# Editing a minibinder against a Planctomycetota arginine repressor

The target was the arginine repressor of a Planctomycetota bacterium, a member of a family that regulates arginine metabolism genes. The site combined its N-terminal strand, a helix near its C-terminus and the tail beyond that helix.

Target sequence: MFMRIMAILCAYPGSSTRSRTMPPDTTRRDQRLDALRGILASGNVRGQGELVDLLRGRGFTVTQSSVSRDLRALAVAKVRGAYRLPTDAAPDRLARLGEVLRDSVRGTVGAGANLLVVHTVVGMATRVGSLLDRSGWTEILGTVAGDDTLFVAVGSLRDRKRVGARLEQLGAAREMEHA

Starting binder, 94 residues: GFDVDLDPDMSPRDAAMAAIVVRELQENARRLARLTPRAARVVLRRIARELRRQGFGDYDMEAGVGEWAGKPLYIFEFHEPGAPESVVFNVEFD

Predicted starting complex, target first:
Amino acid sequence: MFMRIMAILCAYPGSSTRSRTMPPDTTRRDQRLDALRGILASGNVRGQGELVDLLRGRGFTVTQSSVSRDLRALAVAKVRGAYRLPTDAAPDRLARLGEVLRDSVRGTVGAGANLLVVHTVVGMATRVGSLLDRSGWTEILGTVAGDDTLFVAVGSLRDRKRVGARLEQLGAAREMEHA
Amino acid sequence: GFDVDLDPDMSPRDAAMAAIVVRELQENARRLARLTPRAARVVLRRIARELRRQGFGDYDMEAGVGEWAGKPLYIFEFHEPGAPESVVFNVEFD
């Protein structure tokens, strides 16, 4: 019997850790919401018509009413005439990453000290890579994605192990009990 | 055998708490090898009792059994109120 214990520091998402369970059939909606978050983070968008145009330019079929629902789902507010994400959007980002990992990752394996190889469902490697690139984890130097395989570049064996443990912590589906 | 890897960036207080948790996990390895929610609950209660005794009773403490890439594991999570990060223990068996 061999027991492995790995302790890592994780950003605290608050008291709602039980809400990490993956909703069914949300991949297309999640892609749209992620695109919307990126648009709002990068610019001073002042109208929903502009959001519709920007999302359509990125290949999404949307209406003003669907964008309005998306803004409510993201808890977006207008601040000084421009749409803003909530200031604590980082916890939402990690929860979303956990949901995608849980649904999409089929295995991980270390390749030397500097590469973590992530195997995904066909077609999901690019999305997992994009989410990891935006995770805020400074250990990740970059990602390269094929269709079902993602290479995550790291600077040291310690960083590879840390990233691996964080993926595992975020992606494991579980019911938590309190002491 | 045991393989223990702790984040070197822990605060001194978190590191002291983590040493207690690791000891309890190691002492209960046979029970934990069953990889069941019941084992997680029993061991979490033992850990919580010892942490309270040693002055770490203010931590929020949770545990569960999950699955990652087709393999089960335990997740034990400890959070000092007000801290921006928690200490998470991933526990696996080969």
């Amino acid at each position: 019997m061999f027991m492995r214990i790995m302790a890592i520091l994780c950003a605290y998402p608050g008291s709602s850790t039980r809400s990490r369970t993956m909703p069914p059939d949300t991949t297309r909606r999640d892609q749209r919401l992620d695109a919307l978050r990126g648009i709002l983070a990068s610019g001073n968008v002042r109208g929903q018509g502009e959001l519709v145009d920007l999302l359509r330019g990125r290949g999404f079929t949307v209406t003003q009413s669907s964008v309005s629902r998306d803004l409510r789902a993201l808890a977006v507010a207008k601040v000084r005439g421009a749409y803003r994400l909530p200031t604590d959007a980082a916890p939402d980002r990690l929860a979303r990453l956990g949901e995608v990992l849980r649904d999409s990752v089929r295995g991980t394996v270390g390749a030397g000290a500097n590469l973590l190889v992530v195997h995904t469902v066909v077609g999901m490697a690019t999305r997992v890579g994009s989410l990891l690139d935006r995770s805020g984890w400074t250990e990740i130097l970059g990602t390269v994605a094929g269709d079902d395989t993602l290479f995550v570049a790291v600077g040291s064996l310690r960083d590879r192990k840390r990233v691996g443990a964080r993926l595992e912590q975020l992606g494991a589906a579980r019911e938590m009990e309190h002491a | 055998g045991f393989d223990v890897d702790l984040d070197p960036d822990m605060s001194p207080r978190d590191a002291a708490m983590a040493a207690i948790v690791v000891r309890e996990l190691q002492e209960n390895a046979r029970r934990l090898a069953r990889l069941t929610p019941r084992a997680a609950r029993v061991v979490l209660r033992r850990i919580a009792r010892e942490l309270r005794r040693q002055g770490f009773g203010d931590y929020d403490m949770e545990a569960g059994v999950g699955e990652w890439a087709g393999k089960p594991l335990y997740i034990f999570e400890f959070h000092e109120p007000g801290a921006p990060e928690s200490v998470v223990f991933n526990v696996e068996f080969d």

None of these binders was made or assayed, and all structures and binding outcomes were computed. Each step edited the parent sequence, the best design up to that point, and was compared with it.

In the starting model, the binder's first and fourth strands paired with opposite edges of the target's N-terminal strand, while its second strand ran along the tail.

## The paired strands and the loop after the first strand

In step 1, D5E+E62R+L73M was predicted to bind about as tightly as the parent sequence, which was retained. Glutamate at first-strand position 5 kept the backbone hydrogen bonds to target I5 and A7 but lost the salt bridge to K161. Binder R62 still lay against target M176 and H178, and binder M73 against target E168, so preserved packing may explain the tolerance.

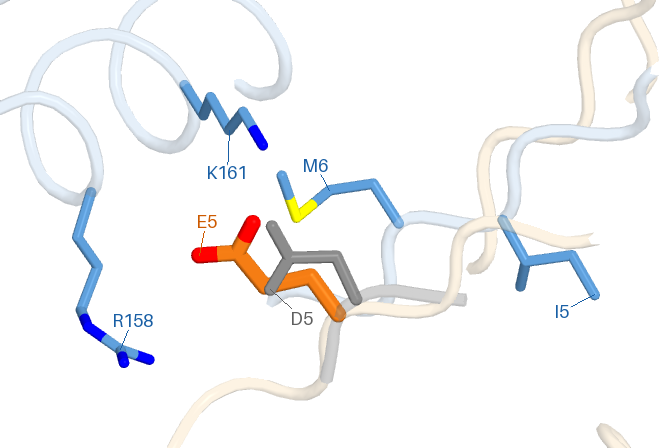
D5E near target I5, M6, R158 and K161, with the old side chain gray, the new one orange and target residues blue. The close-ups each come from a single predicted structure, whose polar contacts are dashed; the text counts only contacts that most of the models share.

Step 2, E62R+N90F+E92S, gave weaker predicted binding. In the fourth strand, binder N90 had hydrogen-bonded to target E168 and the backbone of A165; phenylalanine could only pack there, a plausible cost. Binder S92 gave up a salt bridge to target R4 but removed a negative charge near E168, and binder R62 lost contact with target M176.

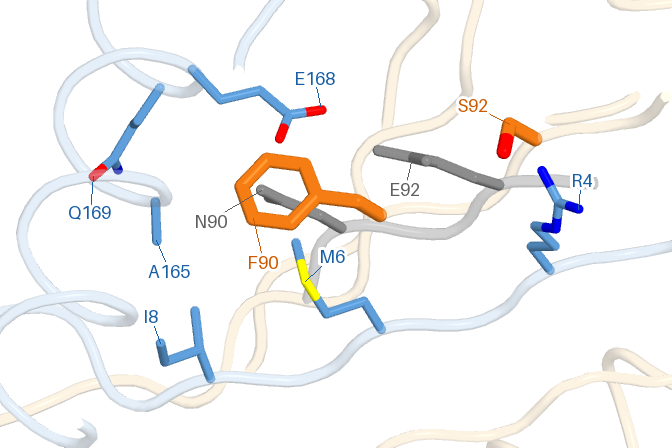
N90F and E92S with target R4, M6, A165 and E168.

The step 3 variant, D7L+E77D+E85R, was predicted to bind much more weakly. Binder D7, in the loop after the first strand, had formed a salt bridge with target R162 and a backbone hydrogen bond with A7. Leucine lost both, suggesting that this basic patch suited an acid. Binder D77 remained peripheral, while R85 added target L9 to its contact with C10.

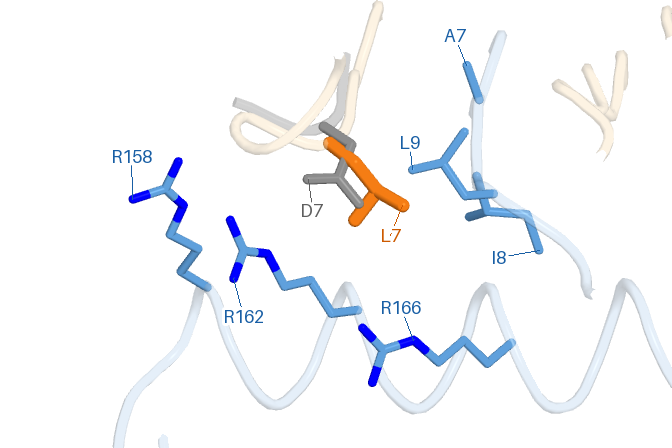
D7L with target A7, I8, R158 and R162.

## The tail and the edges of the site

L44D+G64Y+S86F, in step 4, weakened predicted binding. Aspartate in the second helix lost the leucine's contact with target A179. Binder Y64 reached target V79 and R84, and binder F86 packed against target C10, A11, Y12 and P86. However, the binder shifted and its D7 lost the bridge to target R162, which the added aromatic contacts apparently did not offset.

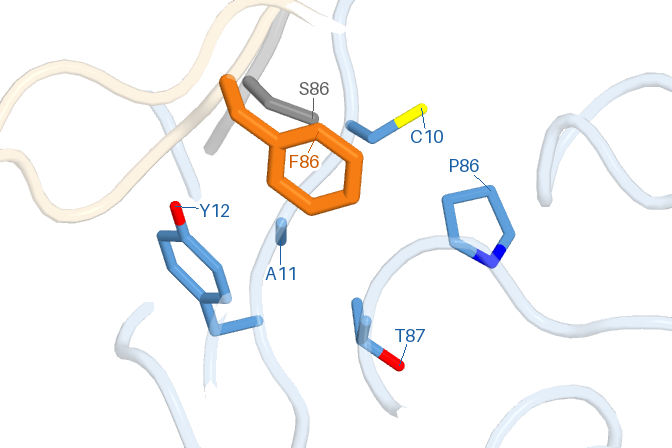
S86F with target C10, A11, Y12 and P86, the old binder overlaid on the new pose.

Predicted binding was much weaker for D3R+L73K+P84H in step 5. Binder R3 kept its strand pairing but brought positive charge close to target R4 and K161, probably causing repulsion. Binder K73 gained a salt bridge to target E168, while binder N90 lost its hydrogen bonds to target E168 and A165. Binder H84 preserved the backbone bond to target Y12.

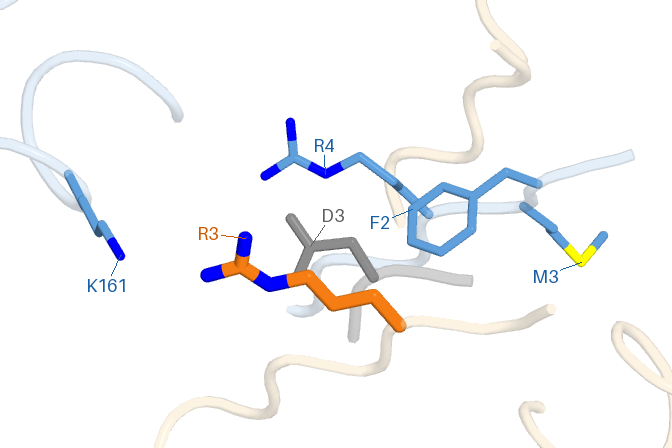
D3R with target F2, M3, R4 and K161.

Step 6, R30E+L32I+R41I, left predicted binding essentially unchanged, and the parent sequence stayed. In the first helix, E30 settled against target M1 while I32 drew back from target M3. Binder I41 still packed against target E177 without the arginine's salt bridge, so that charge pair seemed dispensable in this combination.

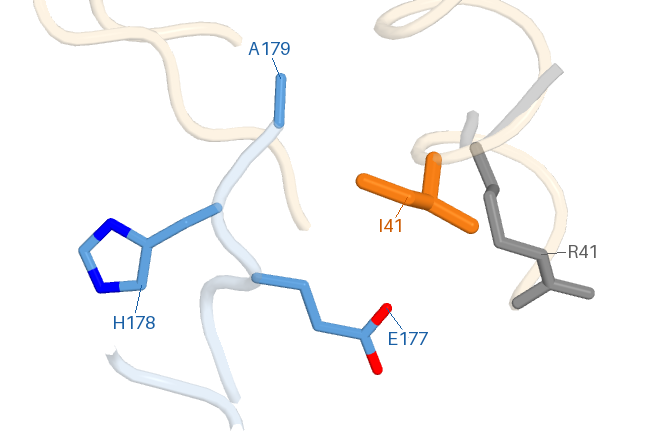
R41I with target E177, H178 and A179, the old binder overlaid on the new pose.

With G64A+E67I+I75L in step 7, the binder was predicted to bind much more weakly. The pose changed, and all three positions left the tail. Binder A64 grazed target P91 to L94, binder I67 exchanged a backbone bond with target A173 for one with T87, and binder L75 moved from target R174 to A77. Salt bridges to target R162 and E177 also disappeared.

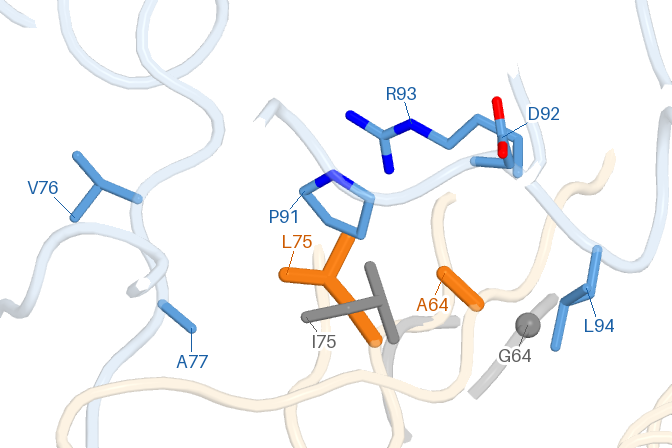
I75L and G64A with target A77 and P91 to L94, the old binder overlaid on the new pose.

Step 8 introduced L25A+L73Y+P84Y, and predicted binding fell sharply. Shortening first-helix L25 to alanine largely removed its packing on target I5, and binder L32 lost target M3. Binder Y73 hydrogen-bonded to the backbone of target E168, and binder Y84 reached target A11, L71, R72 and Y83. Hydrophobic cover over the N-terminal strand may have mattered more than these gains.

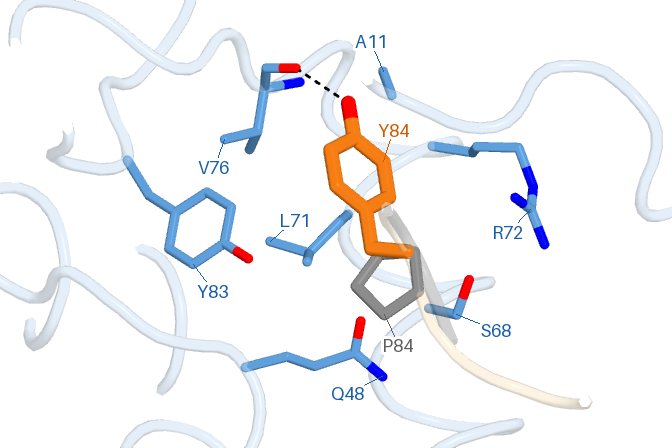
P84Y with target A11, L71, R72 and Y83, the old binder overlaid on the new pose.

The step 9 edits, L35G+M61L+E67L, were predicted to make the binder bind more weakly. Loop position 35 had no stable target contact before or after. In the second strand, positions 61 and 67 lost their backbone bonds to target A179 and A173, and the pose shifted. Loosened pairing with the tail was a possible cause.

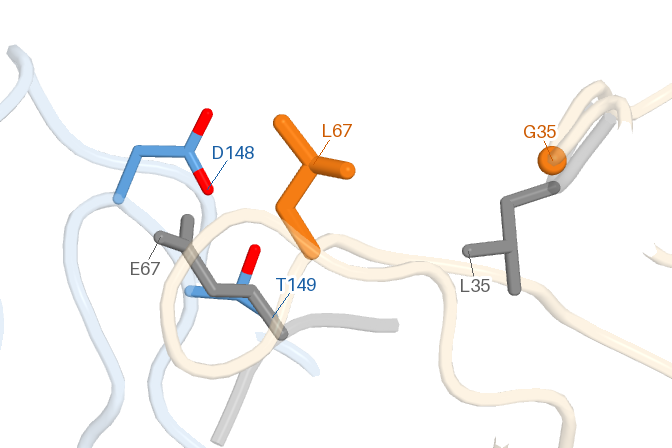
E67L and L35G with target D148 and T149, the old binder overlaid on the new pose.

## Charged positions along the strands

In step 10, D5H+E67Y+L73G was predicted to bind far more weakly. Binder H5 retained strand pairing without the bridge to target K161, a loss that step 1 had tolerated. Binder Y67 and G73 lost their holds on target A173 and E168, and the shifted binder also released A179, suggesting wider disruption along the helix and tail.

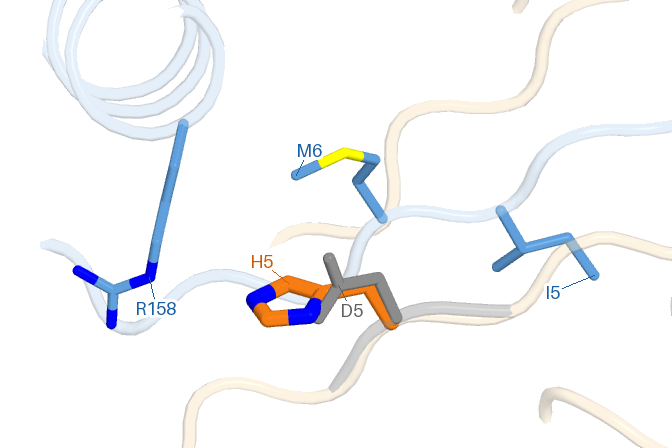
D5H with target I5, M6 and R158, the old binder overlaid on the new pose.

R41Q+E77N+E92V, in step 11, also gave much weaker predicted binding. The edits removed the binder charges that had paired with target E177 (position 41) and R4 (position 92), and altered position 77 at the fringe. The complex could not be modelled reliably, so no new contacts were available to explain the result.

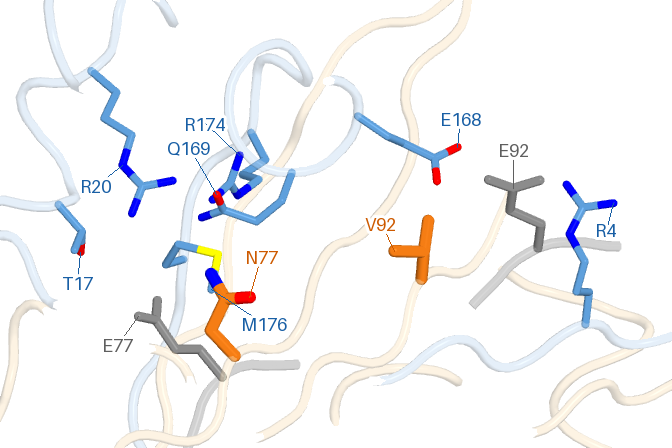
E92V and E77N with target R4, E168, R174 and M176, the variant overlaid on the earlier design's pose.

For A29F+L73S+E92A in step 12, predicted binding was weaker. Binder F29 packed on target M3 as alanine had, but the small, polar S73 lost target E168. Binder A92 kept only its backbone bond to target R4. The pose moved, breaking the bridge from binder D7 to target R162, and no single edit could be blamed.

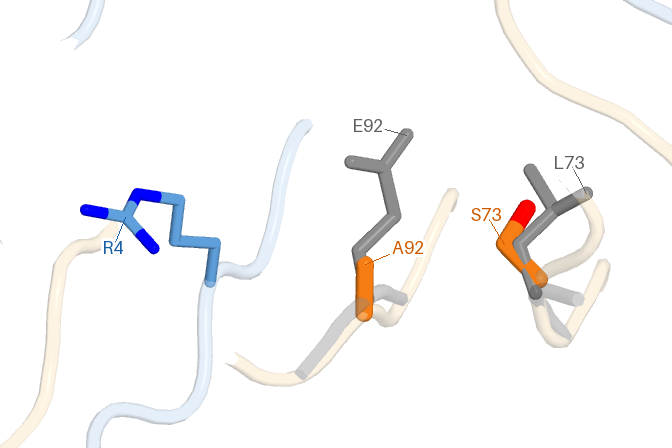
E92A and L73S with target R4, the old binder overlaid on the new pose.

Step 13, D5G+D9V+R41T, was predicted to bind more weakly as well. Binder positions 5, 9 and 41 lost their salt bridges to target K161, R162 and E177, respectively, and in the shifted pose binder D7 also left R162. Stripping acids from opposite the basic helix probably contributed.

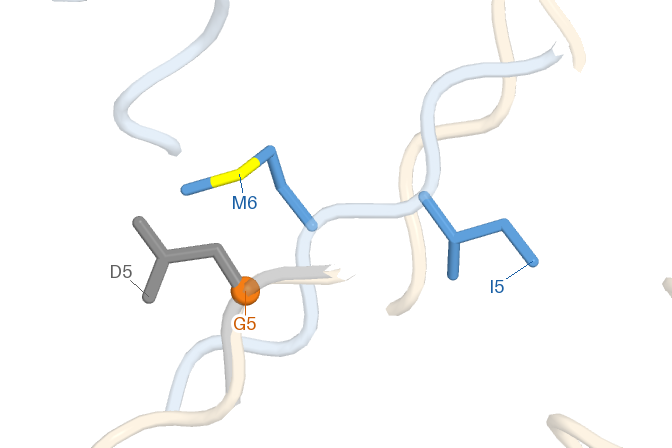
D5G with target I5 and M6, the old binder overlaid on the new pose.

## The second strand and position 92

A16R+E62R+E92S, in step 14, was predicted to bind more tightly and became the parent sequence. Binder R16 made no stable target contact. Binder R62 kept target M176 and H178 and added a hydrogen bond to the backbone of S42, while binder R52 reached the backbone of target A179. Binder S92 lost the bridge to target R4 but may have relieved repulsion from E168. Step 2 had shared E62R+E92S, which implicated N90F there, although a benefit from A16R here could not be excluded.

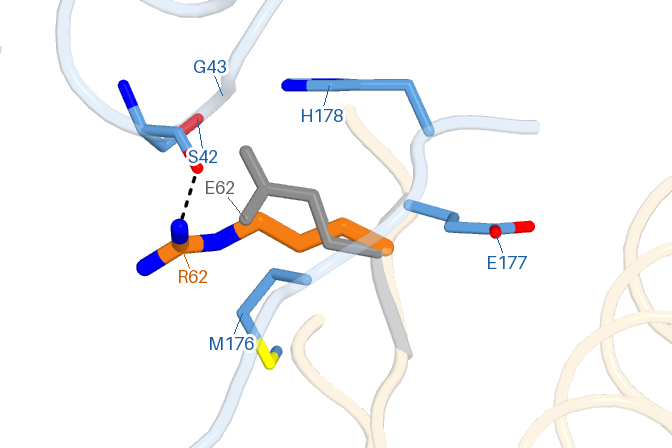
E62R with target S42, M176 and H178, the old binder overlaid on the new pose.

In step 15, D60N+G64A+S92T was predicted to bind much more weakly than this new parent sequence. Binder N60 lost the aspartate's salt bridge to target R58, A64 packed on target M176, and T92 kept the backbone bond to target R4. The pose shifted, as in the earlier variants replacing binder G64, hinting that the second strand needed glycine's small size or flexibility.

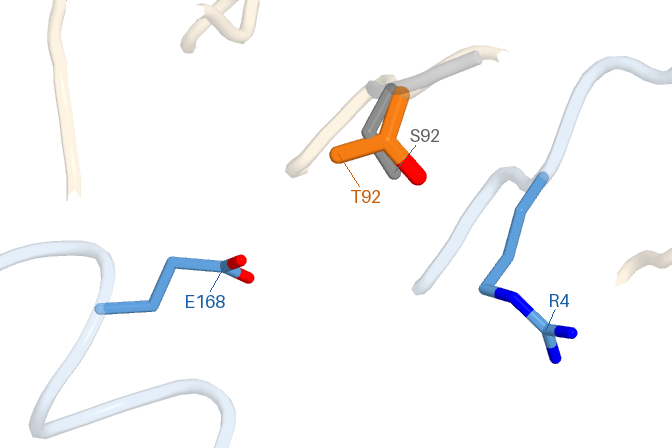
S92T with target R4 and E168.

Step 16, L35G+E67P+E77Q, gave tighter predicted binding and was carried forward. Binder G35 remained off the interface, P67 only brushed target G171 to A173, and Q77 only brushed target M176, so local contacts did not explain the gain. Elsewhere, binder D7 and D9 formed salt bridges with target R158, D9 giving up R162.

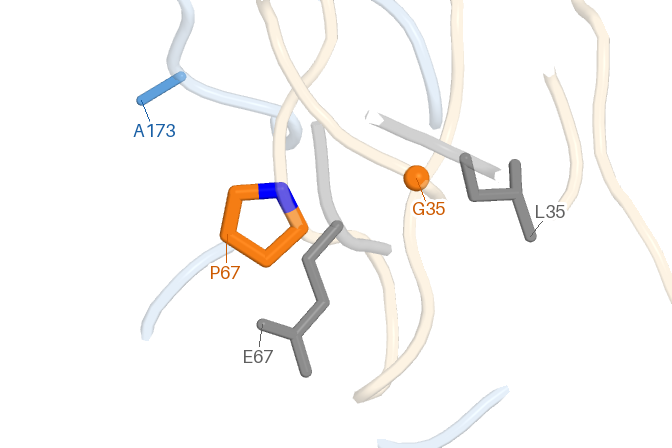
E67P and L35G with target A173.

## What the target wants from a binder

The best design came from step 16 and carried A16R+L35G+E62R+E67P+E77Q+E92S. It was predicted to bind much more tightly than the starting binder, with a confidently modelled interface.

Final sequence: GFDVDLDPDMSPRDARMAAIVVRELQENARRLARGTPRAARVVLRRIARELRRQGFGDYDMRAGVGPWAGKPLYIFQFHEPGAPESVVFNVSFD

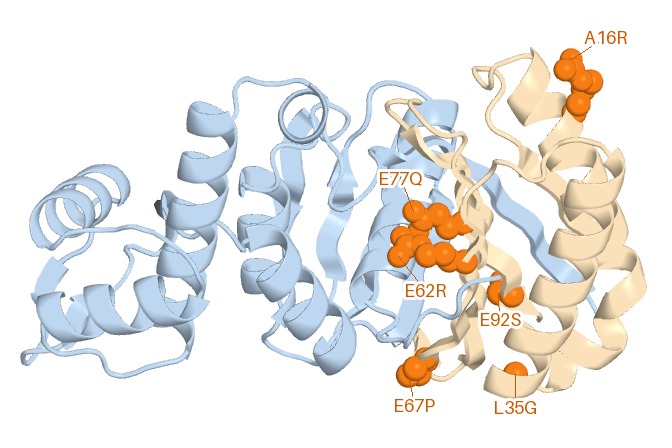
The whole final complex, with the target pale blue, the binder pale orange and side chains that differ from the start as orange spheres.

Because edits came in groups, individual preferences remained inferences. The predictions favored backbone pairing on both edges of the target's N-terminal strand, with hydrophobic binder residues such as V22, L25, V91 and F93 covering target M3 and I5. They favored acids at binder positions 5, 7 and 9 facing target K161, R162 and R158, and a hydrogen-bonding asparagine at binder position 90 beside target A165 and E168.

Along the helix and tail, the models favored leucine or methionine at binder position 73, glycine at 64 and intact pairing through 61 and 63. Binder W68, never edited, packed against target L101, V105 and L167. Arginine at binder position 62 and serine at 92 suited the best designs, provided N90 was present.

The predictions argued against positive charge at binder position 3, shrinking positions 25 or 73, and adding peripheral aromatics at the expense of the central contacts.